The target is formate dehydrogenase from Methylobacterium, or possibly one domain of it: MSEPPADAETFLAATDTIAALRSDLSPLEAGLLAGLSLKLAADTRSFARVFALEHALVLRALEILVDLGLLATTARNARTQRCHYEATEEGQMLLRALRSEAAREHSRNS

The starting design is an 81-residue minibinder: PSPLERRLAEIRQTTADVRASLERELARLAAGLPPLAALEDPEGARKQKVKLSPDAQTRVLRRFLERYQEFDASLERRLNQ

Co-folded model of the target and the binder:
Amino acid sequence: MSEPPADAETFLAATDTIAALRSDLSPLEAGLLAGLSLKLAADTRSFARVFALEHALVLRALEILVDLGLLATTARNARTQRCHYEATEEGQMLLRALRSEAAREHSRNS
Amino acid sequence: PSPLERRLAEIRQTTADVRASLERELARLAAGLPPLAALEDPEGARKQKVKLSPDAQTRVLRRFLERYQEFDASLERRLNQ
């Protein structure tokens, strides 16, 4: 099974699942995690372009996820403000729970 | 204020900024204008391999706006407890 193509519905479903697992996350914060899990973006400029969002708002959401210990910055370009990021161990646990919850939703319907 | 109260206030301010930005960008998409993120990073826009159509971007942004309204209402309930 190939990875699903990038599309709005798959992304939105992932953000909804993340919000159910962590109700303290804003929709944009859940979006950053979903985008990383679905391999849609791993830096703030790419995420902003894919989803037509202002880069400054993506940076603020990333800062919150870093403060929460879910993501870590791996590189930063001070001139462009672009930040590259990856999931921490705690973030990876959340993303594994996301994939597990998606699998349960399919099983529940069978 | 407590650390929890400070975090919730920051989330509410960020939520207001995000909702305003989403409405501005939705208006640009409806007018057929390029997204601000592409104008701010034209080299990245040319090299971008993952793309959503403007209609897909519109659906995501509208859904985010709905989710922020629900998120703000949830935070109001927590702050009032």

The site on the target includes a hydrophobic patch around F11 and L12, a stretch from S23 to E29, and a helix and loop running from R45 to E54, followed by L57 and R60. The binder meets it with its long first and fourth helices and the short helices and loops between them. All structures and effects on binding described here are computed, and none has been tested experimentally. Each mutant is compared with the parent sequence, meaning the best design up to that point.

How do the E40R and Q57F swaps alter the interaction between binder and target? The predicted interaction is diminished. Binder E40, in helix 2, forms a salt bridge with target R45 that arginine cannot keep. In helix 4, binder Q57 hydrogen-bonds to the target backbone at R49 and V50, whereas phenylalanine only rests against target F51 and A52. Either loss of polar pairing could account for the decline.

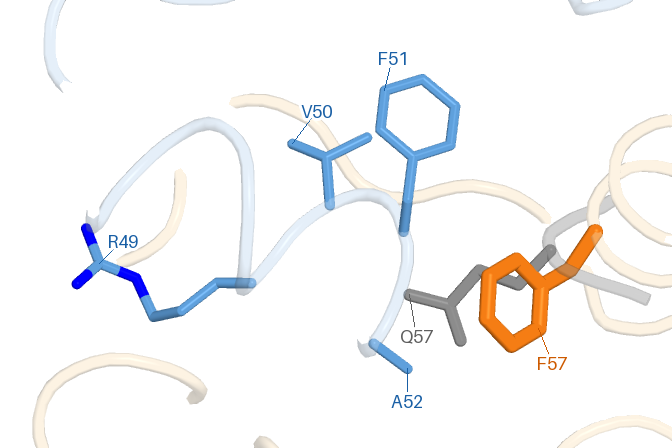
Q57F beside target R49, V50, F51 and A52, with the old side chain gray, the new one orange and target residues blue. Dashes in these pictures mark polar contacts in a single prediction; some don't hold up in repeat predictions, and the text doesn't count them.

If A45S and F71Y went into the binder, would the complex be more or less stable? About equally stable in the model, so neither swap is kept. Binder position 45, in helix 3, only grazes target R49 either way. In helix 4, tyrosine preserves the ring's contact with target L25, S26 and P27 and hydrogen-bonds to the D24 backbone, while binder R78 loses its bond to target S23.

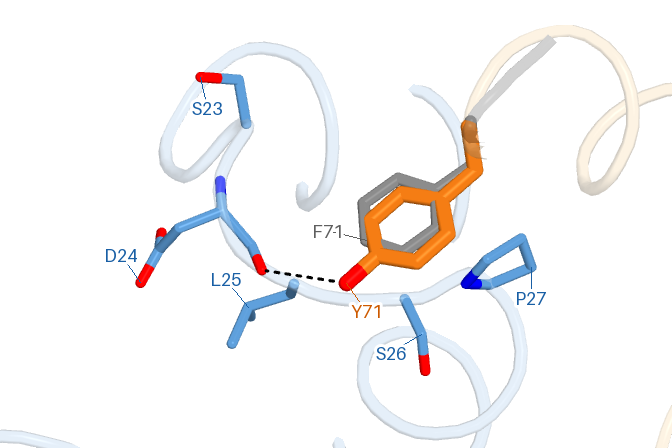
F71Y beside target residues S23 through P27.

Is the R78L mutant expected to keep, gain or lose binding? It is expected to keep it, and the parent sequence stands. Leucine, near the end of helix 4, gives up the arginine's hydrogen bond to target S23 and finds no lasting partner, which suggests that this bond contributes little.

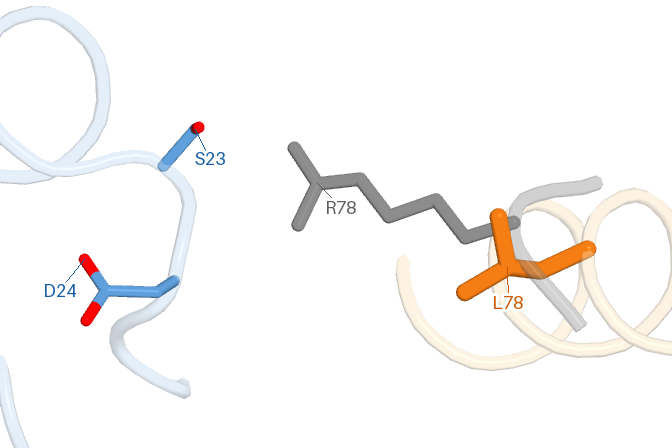
R78L near target S23 and D24.

What do A38T and L52P do to the interaction? They leave it essentially unaltered in the prediction and are not adopted. Binder position 38, in helix 2, stays at the fringe of target R49. Binder L52 reaches from a loop to target V50 and F51, and proline retains the V50 contact, so a smaller nonpolar residue seems tolerable here.

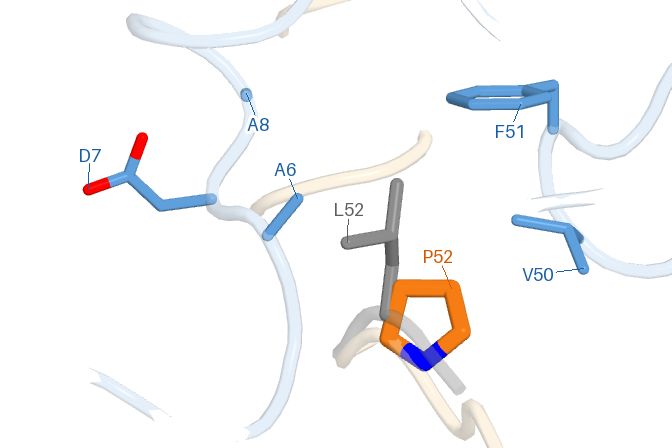
L52P with target A6, D7, A8, V50 and F51.

With E25F, A45S and Y68V in the binder, would the complex be more or less stable? More stable, by prediction, and this mutant becomes the parent sequence. In helix 1, phenylalanine replaces glutamate against target A52, plausibly a better match for that nonpolar side chain. Binder S45 remains peripheral. In helix 4, valine keeps contact with target P27 but gives up the tyrosine's packing and hydrogen bonds at S26 and L28. Because the swaps arrive together, the gain does not show that each one helps.

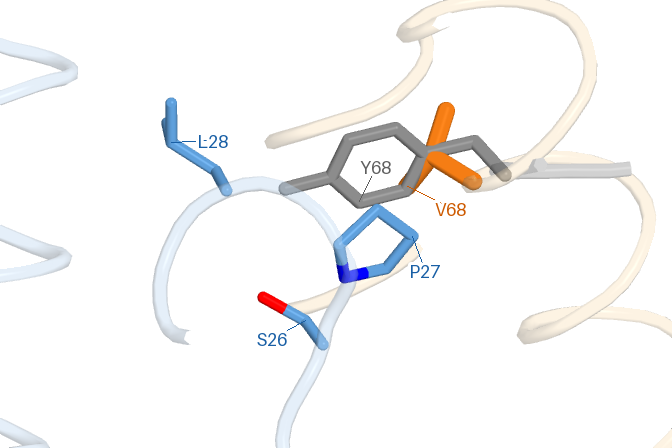
Y68V facing target S26, P27 and L28.

Should the T14F mutant be expected to keep, gain or lose binding? It is predicted to lose binding and is set aside. In the parent sequence, T14 of helix 1 lies against target L57, while phenylalanine meets target R60 and A61 instead. The ring may be too bulky for this spot, though the contacts do not settle the cause.

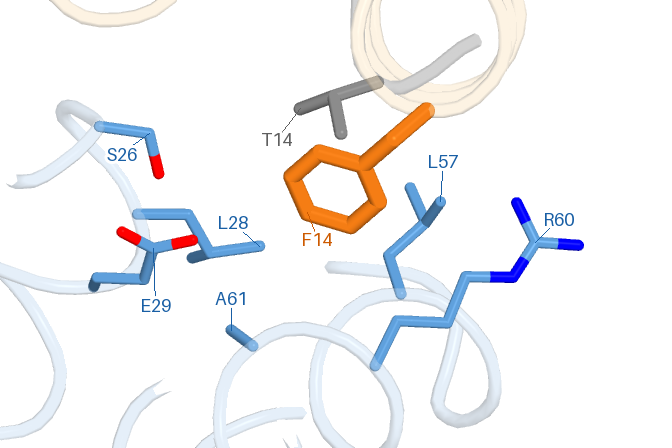
T14F among target residues including L57, R60 and A61.

How does the interaction respond to A37V, F64W and F71H? It is greatly diminished in the model. Valine in helix 2 touches target A48, A52 and L53 in place of R49. In helix 4, tryptophan reaches target F47 and F51 but leaves P27, and histidine keeps only P27 of the target's D24 to P27 stretch. Binder V50, L52 and L61 also lose hydrophobic contacts. Added bulk may disturb the fit while the more polar histidine covers less surface, but no swap can be blamed alone.

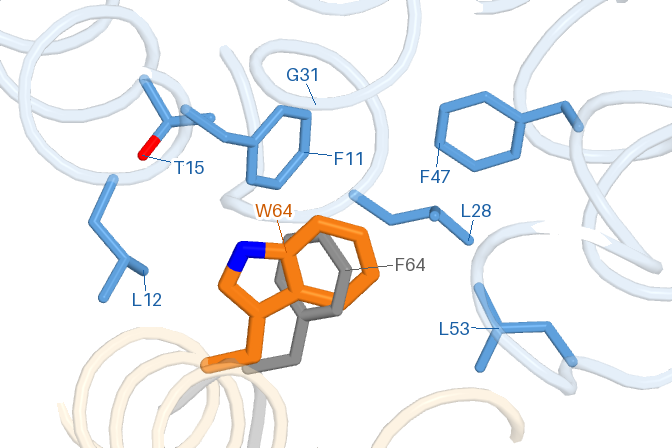
F64W among target residues including F11, L28, F47 and L53.

If the binder carried R7S, E10R and V68I, would the complex be more or less stable? Much less stable, as computed. In helix 1, binder R7 hydrogen-bonds to the target D24 backbone and forms a salt bridge with E29, and the short serine does neither. Binder R10 settles against target I64, and I68 touches target P27 just as valine does. Losing the R7 anchor is the likeliest cause, although it is not tested separately.

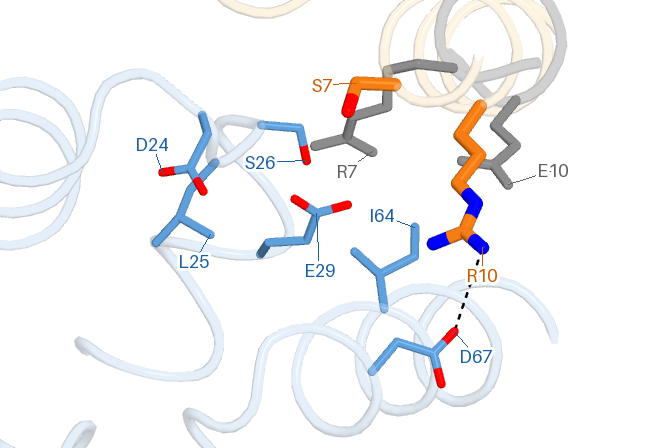
R7S and E10R with target residues including D24, E29 and I64.

Would you expect the V50L mutant to keep, gain or lose binding? The prediction is that it keeps it, so valine stays. This binder loop residue touches target L40 and the target's own V50. Leucine holds on to L40 only, apparently enough for a similar aliphatic side chain to serve.

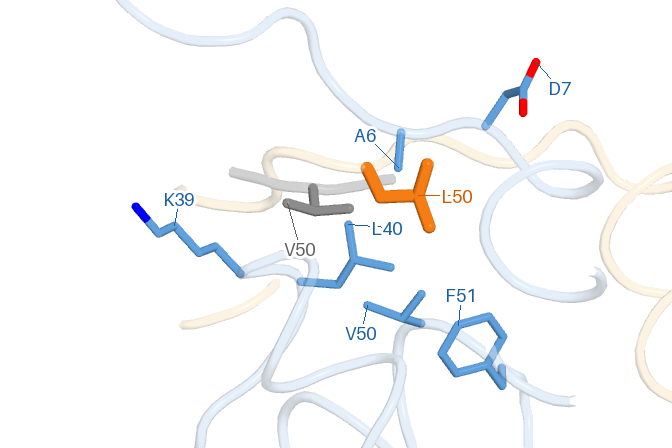
Binder V50L near target K39, L40, V50 and F51.

What effect do Q48A and V50F have on the interaction? The modeled interaction is sharply diminished. Both swaps lie in the loop before helix 4. Alanine still touches target R49 but cannot make the glutamine's hydrogen bond to it, and phenylalanine keeps target L40 while trading target V50 for P5. Farther away, binder F64 and F71 lose contact with target L28 and D24, respectively, hinting that the altered loop shifts how the helix sits.

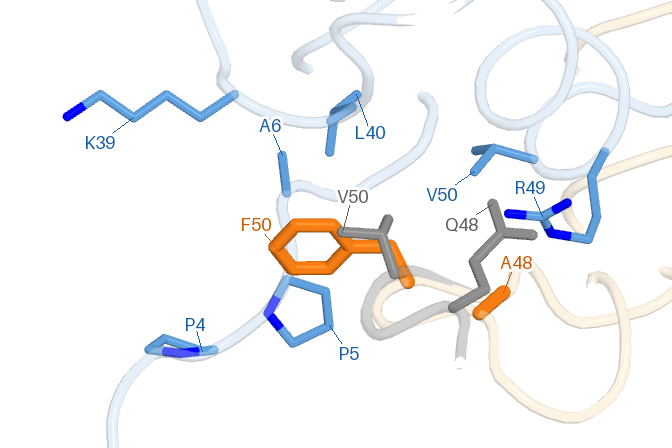
Binder V50F and Q48A near target P5, L40, R49 and V50.

If V68Y went into the binder, would the complex be more or less stable? It is predicted to be more stable, and the swap joins F25 and S45 in the parent sequence. Where valine reaches only target P27, the restored tyrosine spans S26, P27 and L28 and hydrogen-bonds to S26 and the L28 backbone. A ring with a polar tip appears to suit this mixed surface. The earlier gain therefore probably came from E25F, A45S or both, in spite of Y68V.

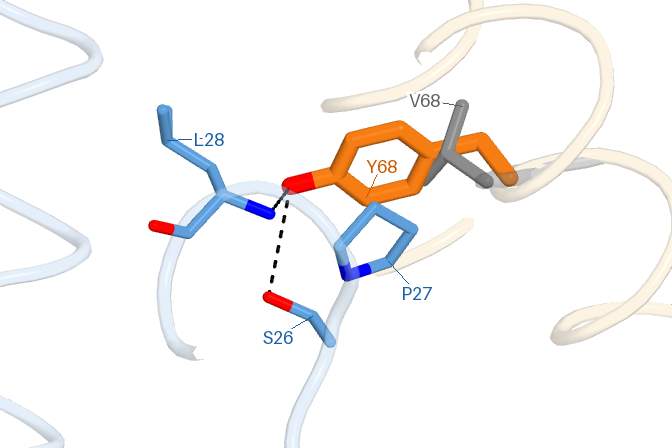
V68Y facing target S26, P27 and L28.

Is a mutant with R24Y, F25Y and E40K likely to keep, gain or lose binding? It is expected to lose binding. The salt bridges from binder R24 to target E54 and from binder E40 to target R45 disappear, and neither replacement finds a consistent partner. Binder Y25 lies against target A52 as phenylalanine does, so the lost charge pairs are the more plausible explanation.

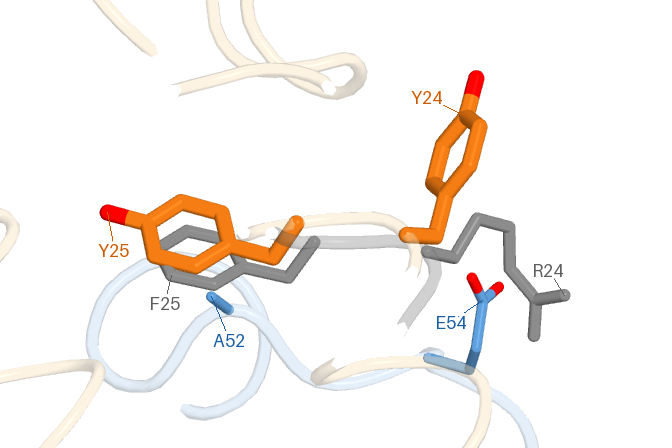
F25Y and R24Y beside target A52 and E54.

How do R67E and Y68H change the interaction? The computed interaction is about the same, and the parent sequence is retained. Glutamate in helix 4 turns a salt bridge with target D16 into a meeting of like charges, though it still touches P27. Histidine loses target S26 but keeps the P27 and L28 packing and the backbone hydrogen bond, perhaps the more useful part of the tyrosine's role. The contacts do not explain why the charge reversal is tolerated.

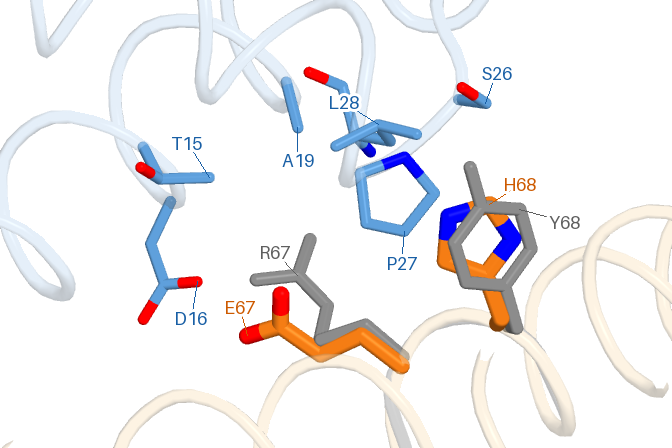
Y68H and R67E near target D16, S26, P27 and L28.

Would S21N and F25Y make the complex more or less stable? More stable in the model, and both enter the parent sequence. In helix 1, serine only skims the target's A52 to E54 loop. The longer asparagine, whose amide can both donate and accept hydrogen bonds, bonds to the target backbone at A52 and E54 and nestles against L53 and L57. Binder Y25 maintains the contact with target A52. This points toward N21, though its effect is not isolated.

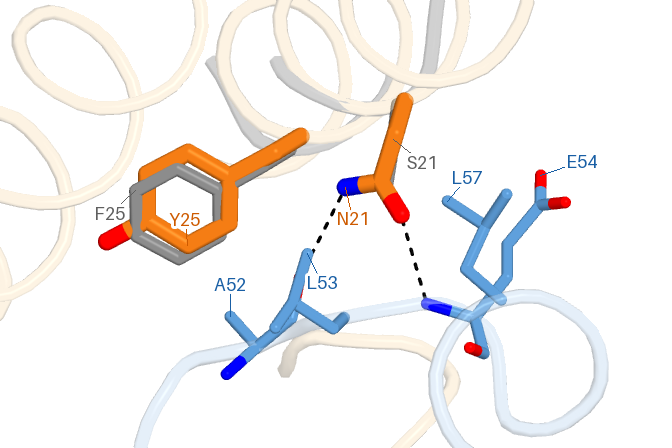
S21N and F25Y against target A52, L53, E54 and L57.

Is the Q13F mutant expected to keep, gain or lose binding? It is predicted to keep it, and the swap is not carried forward. Binder Q13, in helix 1, hardly reaches target R60, and phenylalanine makes no sustained contact, so there seems to be little at stake here.

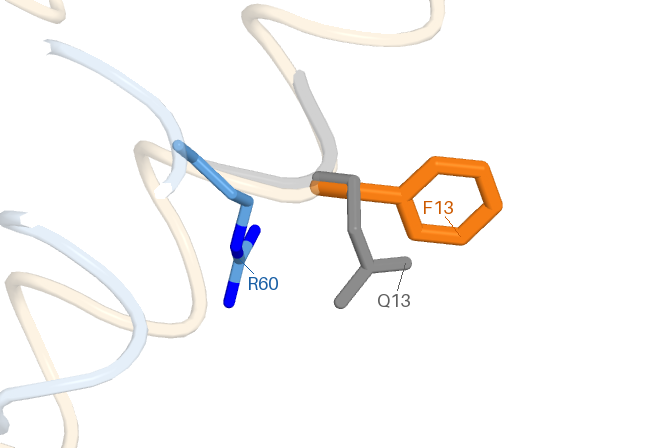
Q13F near target R60.

How do A37K, D55G and V60A affect the interaction? The predicted interaction is diminished. Lysine in helix 2 abandons the alanine's contacts with target A48 and A52, and nearby binder E40 loses its salt bridge to target R45. In helix 4, glycine removes only a glancing contact with target S2, while alanine keeps target F51 but falls short of F11 and L12. Poorer packing at binder position 37 or 60 could be responsible, and glycine may also loosen the helix.

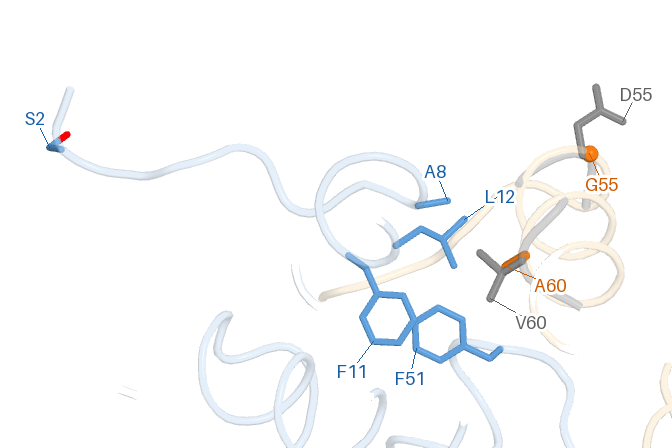
V60A and D55G with target S2, A8, F11, L12 and F51.

The best design overall carries S21N, E25Y and A45S, has a confidently modeled interface, and is predicted to bind far better than the starting design: PSPLERRLAEIRQTTADVRANLERYLARLAAGLPPLAALEDPEGSRKQKVKLSPDAQTRVLRRFLERYQEFDASLERRLNQ

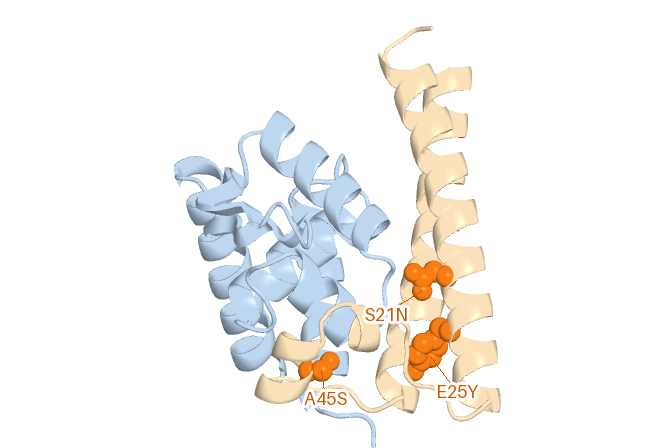
The final complex, with the target pale blue, the binder pale orange and the side chains changed by S21N, E25Y and A45S as orange spheres.

The predictions favor a binder that combines nonpolar packing with hydrogen bonds to the target's backbone. In helix 1, that means asparagine at 21 together with an aromatic ring at 25, facing the target's A52 to E54 loop. In helix 4, tyrosine at 68 is preferred to valine against target S26 to L28, the clearest gain from a single swap, and histidine appears tolerable. Binder V60, F64 and F71 cover target F11, L12 and the stretch from D24 to L28. Around them, the favored designs keep binder R7, R24 and E40 paired with target E29, E54 and R45, along with a small A37, a polar Q48 and valine or leucine at 50.

The predictions argue against phenylalanine at binder position 14. Less certainly, since these swaps come in groups, they also argue against breaking those salt bridges, enlarging binder position 37 or 64, placing a ring at 50, and shrinking 48, 60 or 71.